Scientist: What surface does the binder cover on this target, a Cytophagaceae protein annotated as viral A-type inclusion protein, or possibly one domain of it?

Colleague: A largely helical face, where methionines and other nonpolar side chains lie among charged ones, mostly acidic. All structures and binding effects we discuss are computed, not measured.

Scientist: The target sequence is: MKKYILGIGLFCLVSACQDAKEKAFDTLNQEVMELHDKIMPKSEQLSNYKSKLDSLAKGPDSVHIKKLQIALDKADQSMMDWMHNFSLDSLDKMDLKNKLAYLSEQITALKNIDQLTDSTLHASKKYIK

The starting 63-residue minibinder is: NSSSNGRRGAALQGLTDEEKKIARKLLKIVPAHYKIVFDPKADPEVKALAREIAAEILKIFDQ

The predicted pose of the binder on its target:
Amino acid sequence: MKKYILGIGLFCLVSACQDAKEKAFDTLNQEVMELHDKIMPKSEQLSNYKSKLDSLAKGPDSVHIKKLQIALDKADQSMMDWMHNFSLDSLDKMDLKNKLAYLSEQITALKNIDQLTDSTLHASKKYIK
Amino acid sequence: NSSSNGRRGAALQGLTDEEKKIARKLLKIVPAHYKIVFDPKADPEVKALAREIAAEILKIFDQ
């Protein structure tokens, strides 16, 4: 009787830890997707802003305006690169520790893309109605 | 800049502005379908299909 109670207790503790880690994995994946959804509408404006600067890039401020266009391209490329490189197939092959670390890295990467996207749009907005 | 086993970043290099517009429209389908995969309320068969669709889109950029 007492041997079975100790075995059941240890099994429940191990199962609870496993469940908590799987829930953390699901939560981090959803957080990655929420960040992507936040950035995406802003990221889709980068190409439009670049195009709207085309005539000013031929004018007296051309050096500054072309630098803005390069920065807009960089922000757009970083978001495209992120979407290209984020992979569920790679995640599926990782153990849980590495899955959590990978997703944390993706959250950091997306926050950096968000900041770059915001700063380039903000700097360009002065020249665009 | 990836190793030989992850050359997706290299596949996006050298695209014209028009090719980038097309690539962006395709690539955004991938995270949109991953969102379905991670949705705890989604039907398991819909999750499996969403995962397959995302994988097919990524194949376009593998060569």

Each trial edits the parent, the best design so far, which stays until a variant beats it. In the first, Leu27His changes a helix 2 residue touching target Met80, Met83 and His84, and Leu58His a helix 3 residue touching His84. Do they raise, lower or preserve binding?

Colleague: They lower predicted binding, and no reliable pose emerges. Polar histidine may suit this greasy patch poorly, though either edit could be responsible.

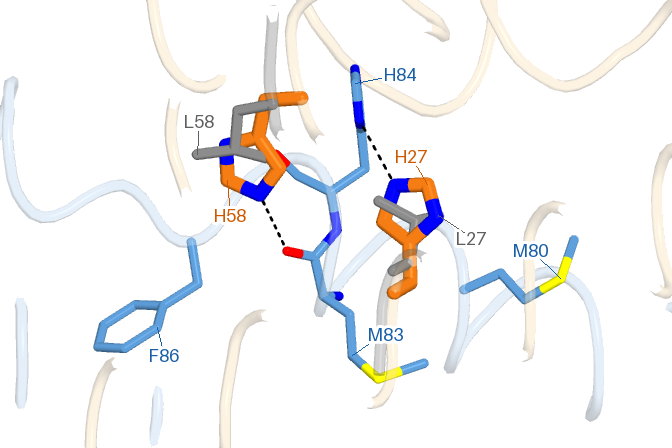
Leu27His and Leu58His near target Met80, Met83 and His84, with old side chains gray, new ones orange and target residues blue. Each close-up shows one of several predicted models, with close polar atoms joined by dashes; the text counts only contacts that most of the models share.

Scientist: Binder Arg8, in helix 1, has a backbone hydrogen bond with target His84. Asp17, in helix 2, pairs with target Lys50 near Asp73. What would you expect from Arg8Thr with Asp17Glu?

Colleague: Expect roughly unchanged binding. Thr8 only grazes target Asn85, while Glu17 keeps both the salt bridge and the nearby like charge, probably preserving their balance.

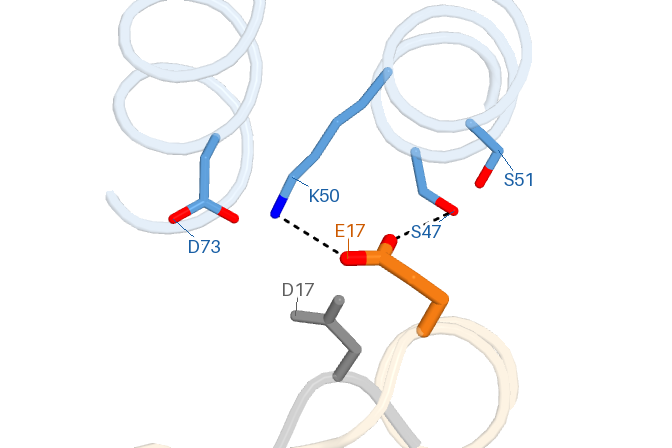
Asp17Glu near target Lys50 and Asp73.

Scientist: In helix 2, His33 has no steady target contact, and Phe38 rests on target Asn29 and Leu88. What verdict would you give His33Asn with Phe38Leu?

Colleague: Favourable; predicted binding goes up, and both edits carry forward. Asn33 still lacks a steady contact, while Leu38 adds target Met33. Binder Arg51 trades target Leu88 for a salt bridge to Asp89, and binder Arg24 leaves target Met40. Leucine may fit better, but its effect is not isolated.

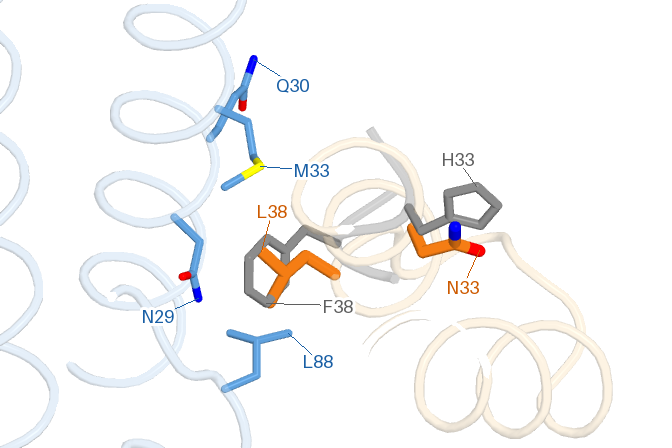
Phe38Leu and His33Asn with target Asn29, Met33 and Leu88.

Scientist: Ala23Gly changes a helix 2 residue that just brushes target Met80, and Leu38Arg replaces that new leucine. Is this a stronger binder, a weaker binder or no change?

Colleague: A weaker binder, as modelled, with no dependable placement. Glycine may loosen the helix, and arginine brings charge to a largely nonpolar contact.

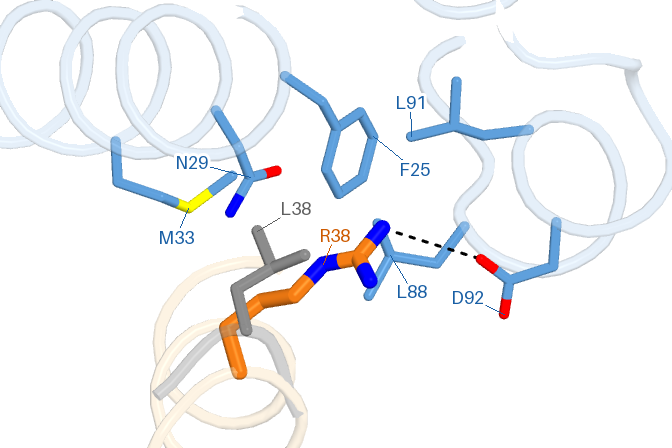
Leu38Arg near target Asn29, Met33 and Leu88.

Scientist: Tell me what Leu27Tyr alone does to affinity, given leucine's contacts with target Met80, Met83 and His84.

Colleague: It lowers predicted affinity and leaves the pose uncertain. The site probably accommodates leucine better than a bulky ring with a polar tip.

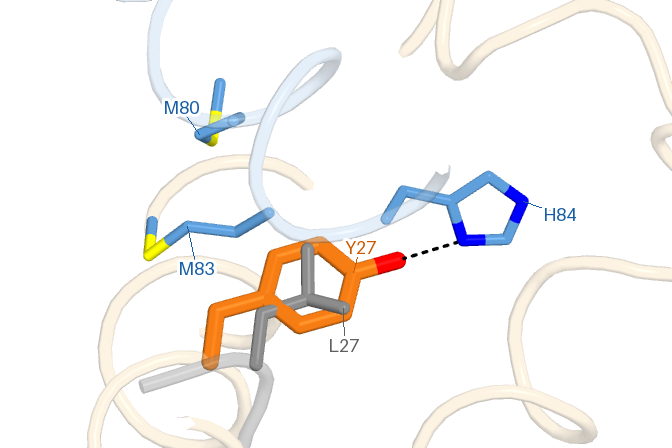
Leu27Tyr near target Met80, Met83 and His84.

Scientist: Lys20, in helix 2, pairs with target Asp73 and touches Met80. Does Lys20Glu, with Leu27Ile at the methionine patch, bind more tightly or more loosely than the parent?

Colleague: Far more loosely, by prediction, with no settled pose. Glutamate could repel target Asp73, and isoleucine's branching near the backbone could spoil the fit.

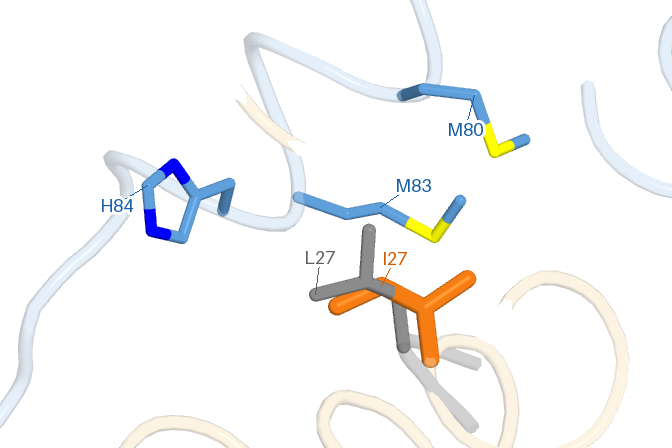
Leu27Ile near target Met80, Met83 and His84.

Scientist: Lys20Trp replaces that same lysine, and Arg24Met a helix 2 arginine paired with target Asp76. Do they raise, lower or preserve binding?

Colleague: They lower predicted binding sharply, and the new contacts are unclear. Both edits remove positive charges facing target aspartates, which nonpolar bulk apparently cannot make up for.

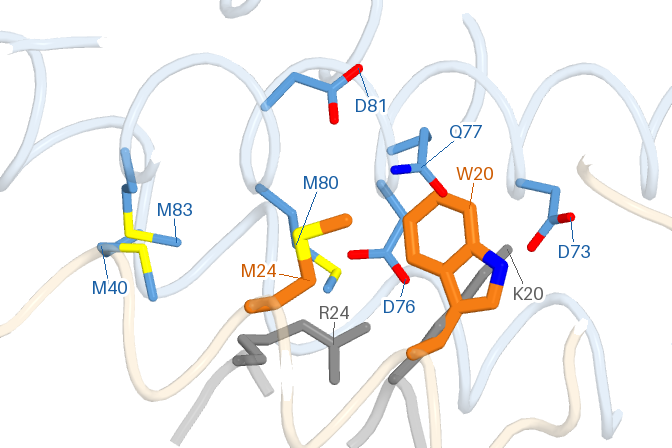
Arg24Met and Lys20Trp laid onto the parent's pose, near target Asp73, Asp76 and Met80.

Scientist: What would you expect from Arg24Lys alone, at that salt bridge with target Asp76?

Colleague: Expect stronger binding; this becomes the parent. Lys24 keeps the bridge, lies against target Met40, Ser43 and Met80, and hydrogen-bonds to Ser43's side chain and backbone. The slimmer lysine seems to fit better, although binder Arg8 loses its hold on target His84.

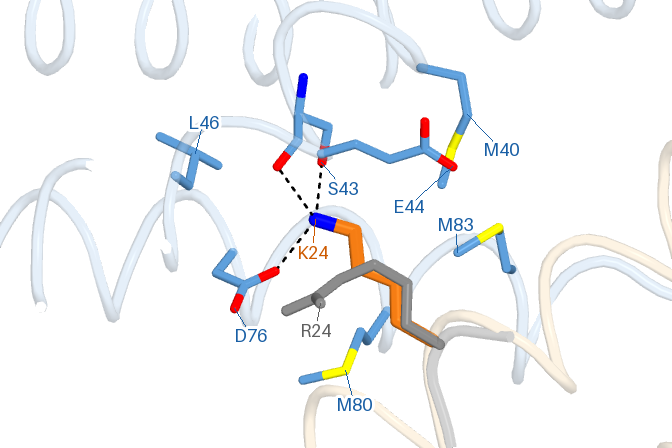
Arg24Lys near target Met40, Ser43, Asp76 and Met80.

Scientist: Tyr34, in helix 2, touches target Met33, Phe86, Ser87 and Leu88, and hydrogen-bonds to Leu88's backbone. What is your verdict on Tyr34Leu with the reversal Lys24Arg?

Colleague: Very unfavourable; computed binding falls steeply. Leu34 retains only target Leu88, and Arg24 only its salt bridge. Losing the ring's broad coverage probably compounds the loss of lysine's contacts.

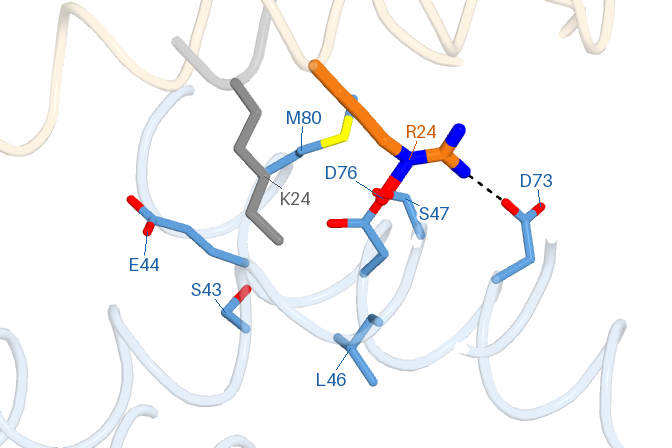
Lys24Arg near target Ser43, Asp76 and Met80.

Scientist: Now Lys24Arg comes with Pro31Gln, at a helix 2 proline touching target His36 and Met83. Stronger, weaker or no change?

Colleague: No appreciable change is predicted. Gln31 keeps proline's partners, Arg24 contacts target Met40, Glu44 and Asp76, and binder Tyr34 loses its hydrogen bond. Glutamine might offset the cost of restoring arginine, but the contacts do not show how.

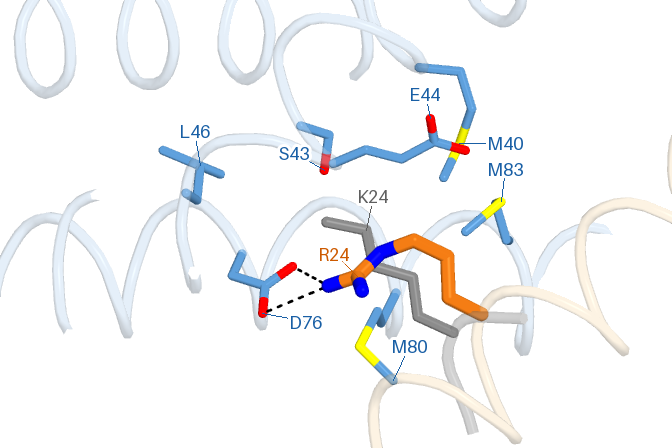
Lys24Arg near target Met40, Glu44 and Asp76.

Scientist: Tyr34Phe removes the hydroxyl from the ring beside target Leu88, and Phe61Gly removes a helix 3 ring resting on target His84. What do they do to affinity?

Colleague: They greatly lower predicted affinity, leaving no trustworthy pose. The previous trial tolerates losing Tyr34's hydrogen bond, so glycine's missing bulk and added flexibility may matter more, though that is untested.

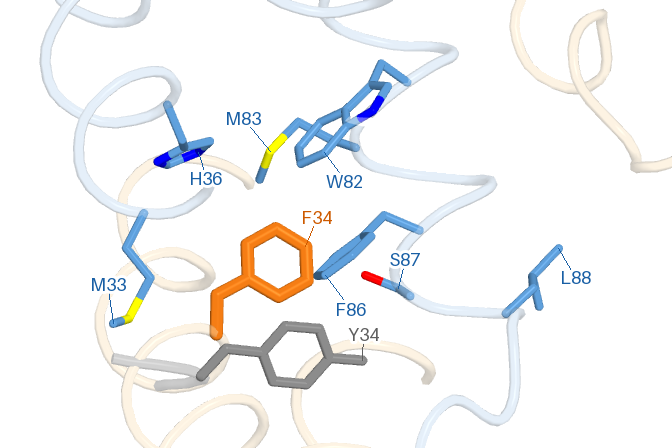
Tyr34Phe near target Met33, Phe86 and Leu88.

Scientist: Leu12, in helix 1, touches target Met80, Asp81 and His84, with a backbone hydrogen bond to Gln77. Binder Leu58 also meets His84. Does Leu12Asn with Leu58Phe bind more tightly or more loosely?

Colleague: Much more loosely in the prediction, which cannot place the binder reliably. Asparagine may give up nonpolar packing, and phenylalanine may crowd its neighbours.

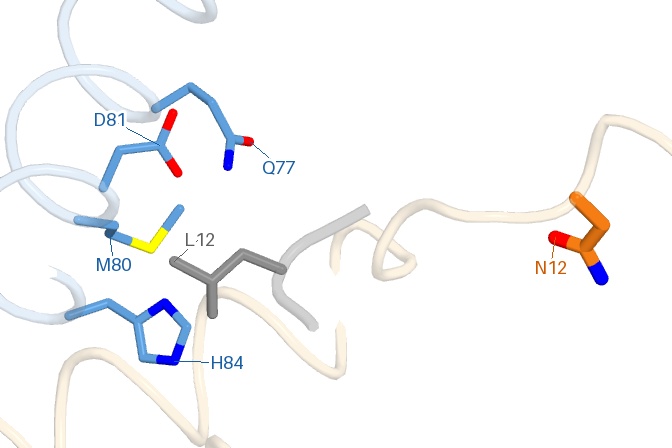
Leu12Asn laid onto the parent's pose, near target Gln77, Met80 and His84.

Scientist: Asp17Lys changes the partner of target Lys50, and Leu27Phe the leucine on target Met80, Met83 and His84. Is binding raised, lowered or preserved?

Colleague: Greatly lowered, as computed, with the contacts unresolved. Lysine could repel target Lys50, and phenylalanine may be too bulky, as tyrosine seems to be.

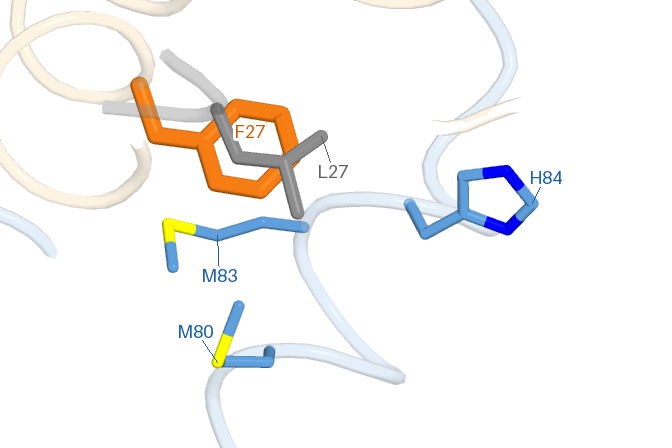
Leu27Phe near target Met80, Met83 and His84.

Scientist: What would you expect from Leu58Val, where leucine touches target His84?

Colleague: Expect about the same binding, so the parent stays. Val58 still touches His84 and adds a backbone hydrogen bond to it. A smaller nonpolar side chain appears sufficient.

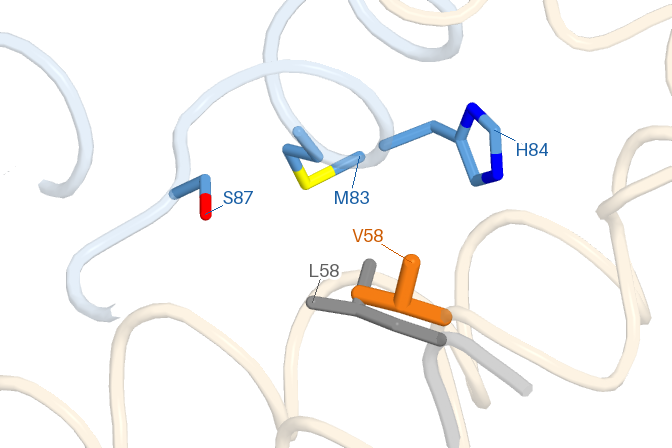
Leu58Val near target Met83, His84 and Ser87.

Scientist: Leu27Tyr returns at the methionine patch, with Leu38Tyr at the contact with target Asn29 and Leu88. Your verdict?

Colleague: Strongly unfavourable; predicted binding drops a long way, with no clear pose. Leu27Tyr already hurts alone, and a second tyrosine may add crowding.

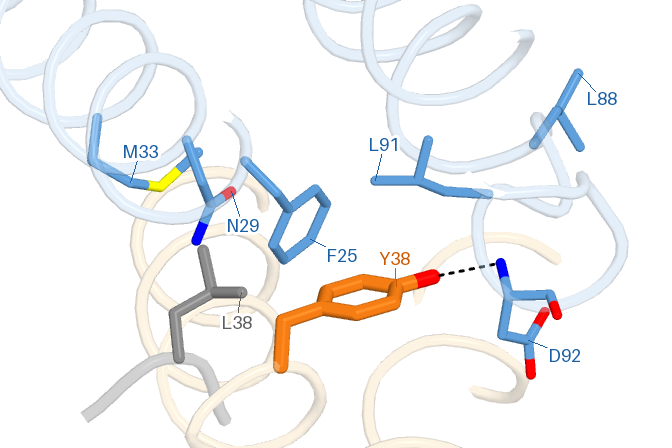
Leu38Tyr near target Asn29, Met33 and Leu88.

Scientist: Arg7Lys changes a loop residue without steady target contact, and Pro31Ile the proline on target His36 and Met83. Stronger, weaker or no change?

Colleague: A much stronger predicted binder, and the new parent. Lys7 makes no steady contact, while Ile31 keeps proline's partners and adds target Met33 and Trp82. Fuller packing and a more regular helix are plausible reasons, though the edits are not separated. The gain comes despite binder Tyr34 losing its hydrogen bond and Leu58 leaving target His84.

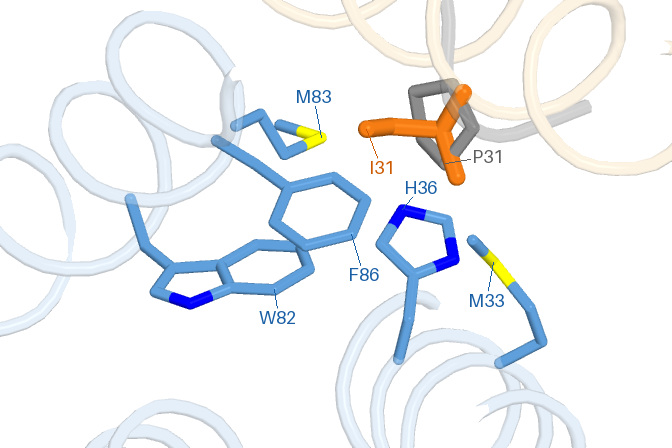
Pro31Ile near target Met33, His36, Trp82 and Met83.

Scientist: Binder Lys24 engages target Ser43, Asp76 and Met80, while Arg51, in helix 3, pairs with target Asp89 and Asp92. Tell me what Lys24Tyr with Arg51His does to affinity.

Colleague: It lowers predicted affinity. Tyr24 packs broadly and hydrogen-bonds to target Asp76, and His51 hydrogen-bonds to Asp89, but both positions lose their salt bridges. Charge pairing seems worth more here than extra packing.

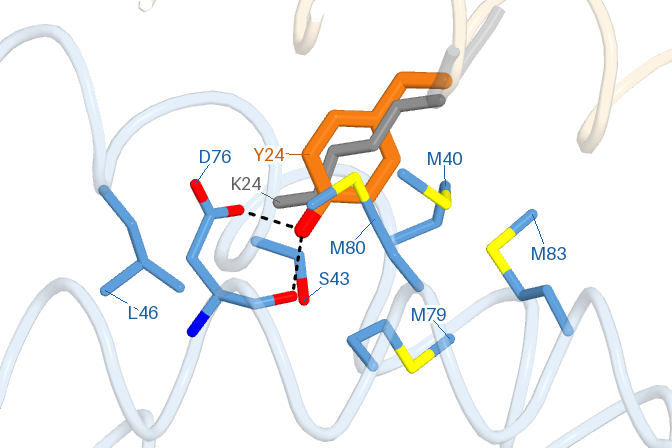
Lys24Tyr near target Met40, Ser43, Asp76 and Met83.

Scientist: Lys24Ser shortens that same lysine, and Val37Trp enlarges a helix 2 residue on target Leu88. Is binding tighter or looser than the parent's?

Colleague: Looser, as modelled. Ser24 keeps only target Met80, and Trp37 gains no partner beyond Leu88. Short, uncharged serine probably cannot replace lysine's polar contacts, though tryptophan may also contribute.

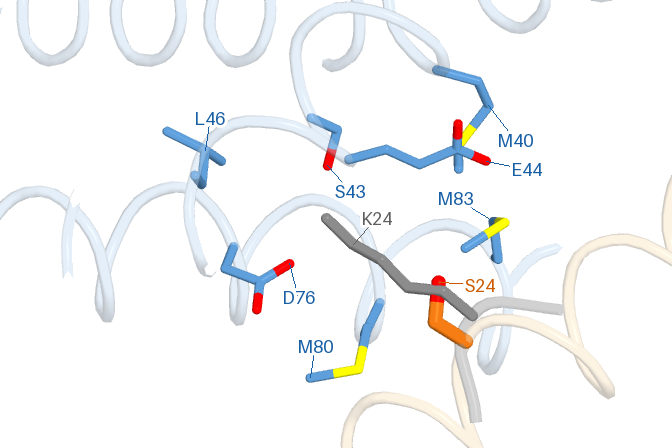
Lys24Ser near target Ser43, Asp76 and Met80.

Scientist: Which design comes out best overall?

Colleague: The one carrying Arg7Lys, Arg24Lys, Pro31Ile, His33Asn and Phe38Leu, predicted to bind far better than the start, with a confidently modelled interface. Its sequence is: NSSSNGKRGAALQGLTDEEKKIAKKLLKIVIANYKIVLDPKADPEVKALAREIAAEILKIFDQ

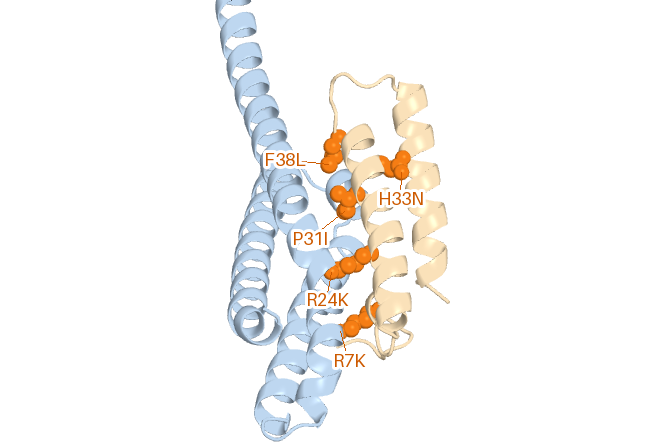
The final complex, with the target pale blue, the binder pale orange and side chains that differ from the start as orange spheres.

Scientist: So what does this target want from a binder?

Colleague: The predictions favour a helix 2 with well-fitted nonpolar side chains: Leu27 on target Met80, Met83 and His84, Ile31 reaching target Met33 and Trp82, and Tyr34 and Leu38 around target Leu88. Binder Leu12 and Phe61 also cover target His84. Positive charges are favoured opposite the target's aspartates: Lys20 at Asp73, Lys24 at Asp76, and Arg51 at Asp89 and Asp92.

Single edits support lysine over arginine at binder position 24, leucine over tyrosine at 27, and either leucine or valine at 58. Paired edits argue, less firmly, against other replacements for Leu27, removing those positive charges, putting arginine or tyrosine at 38, or stripping nonpolar bulk from 12, 34 and 61.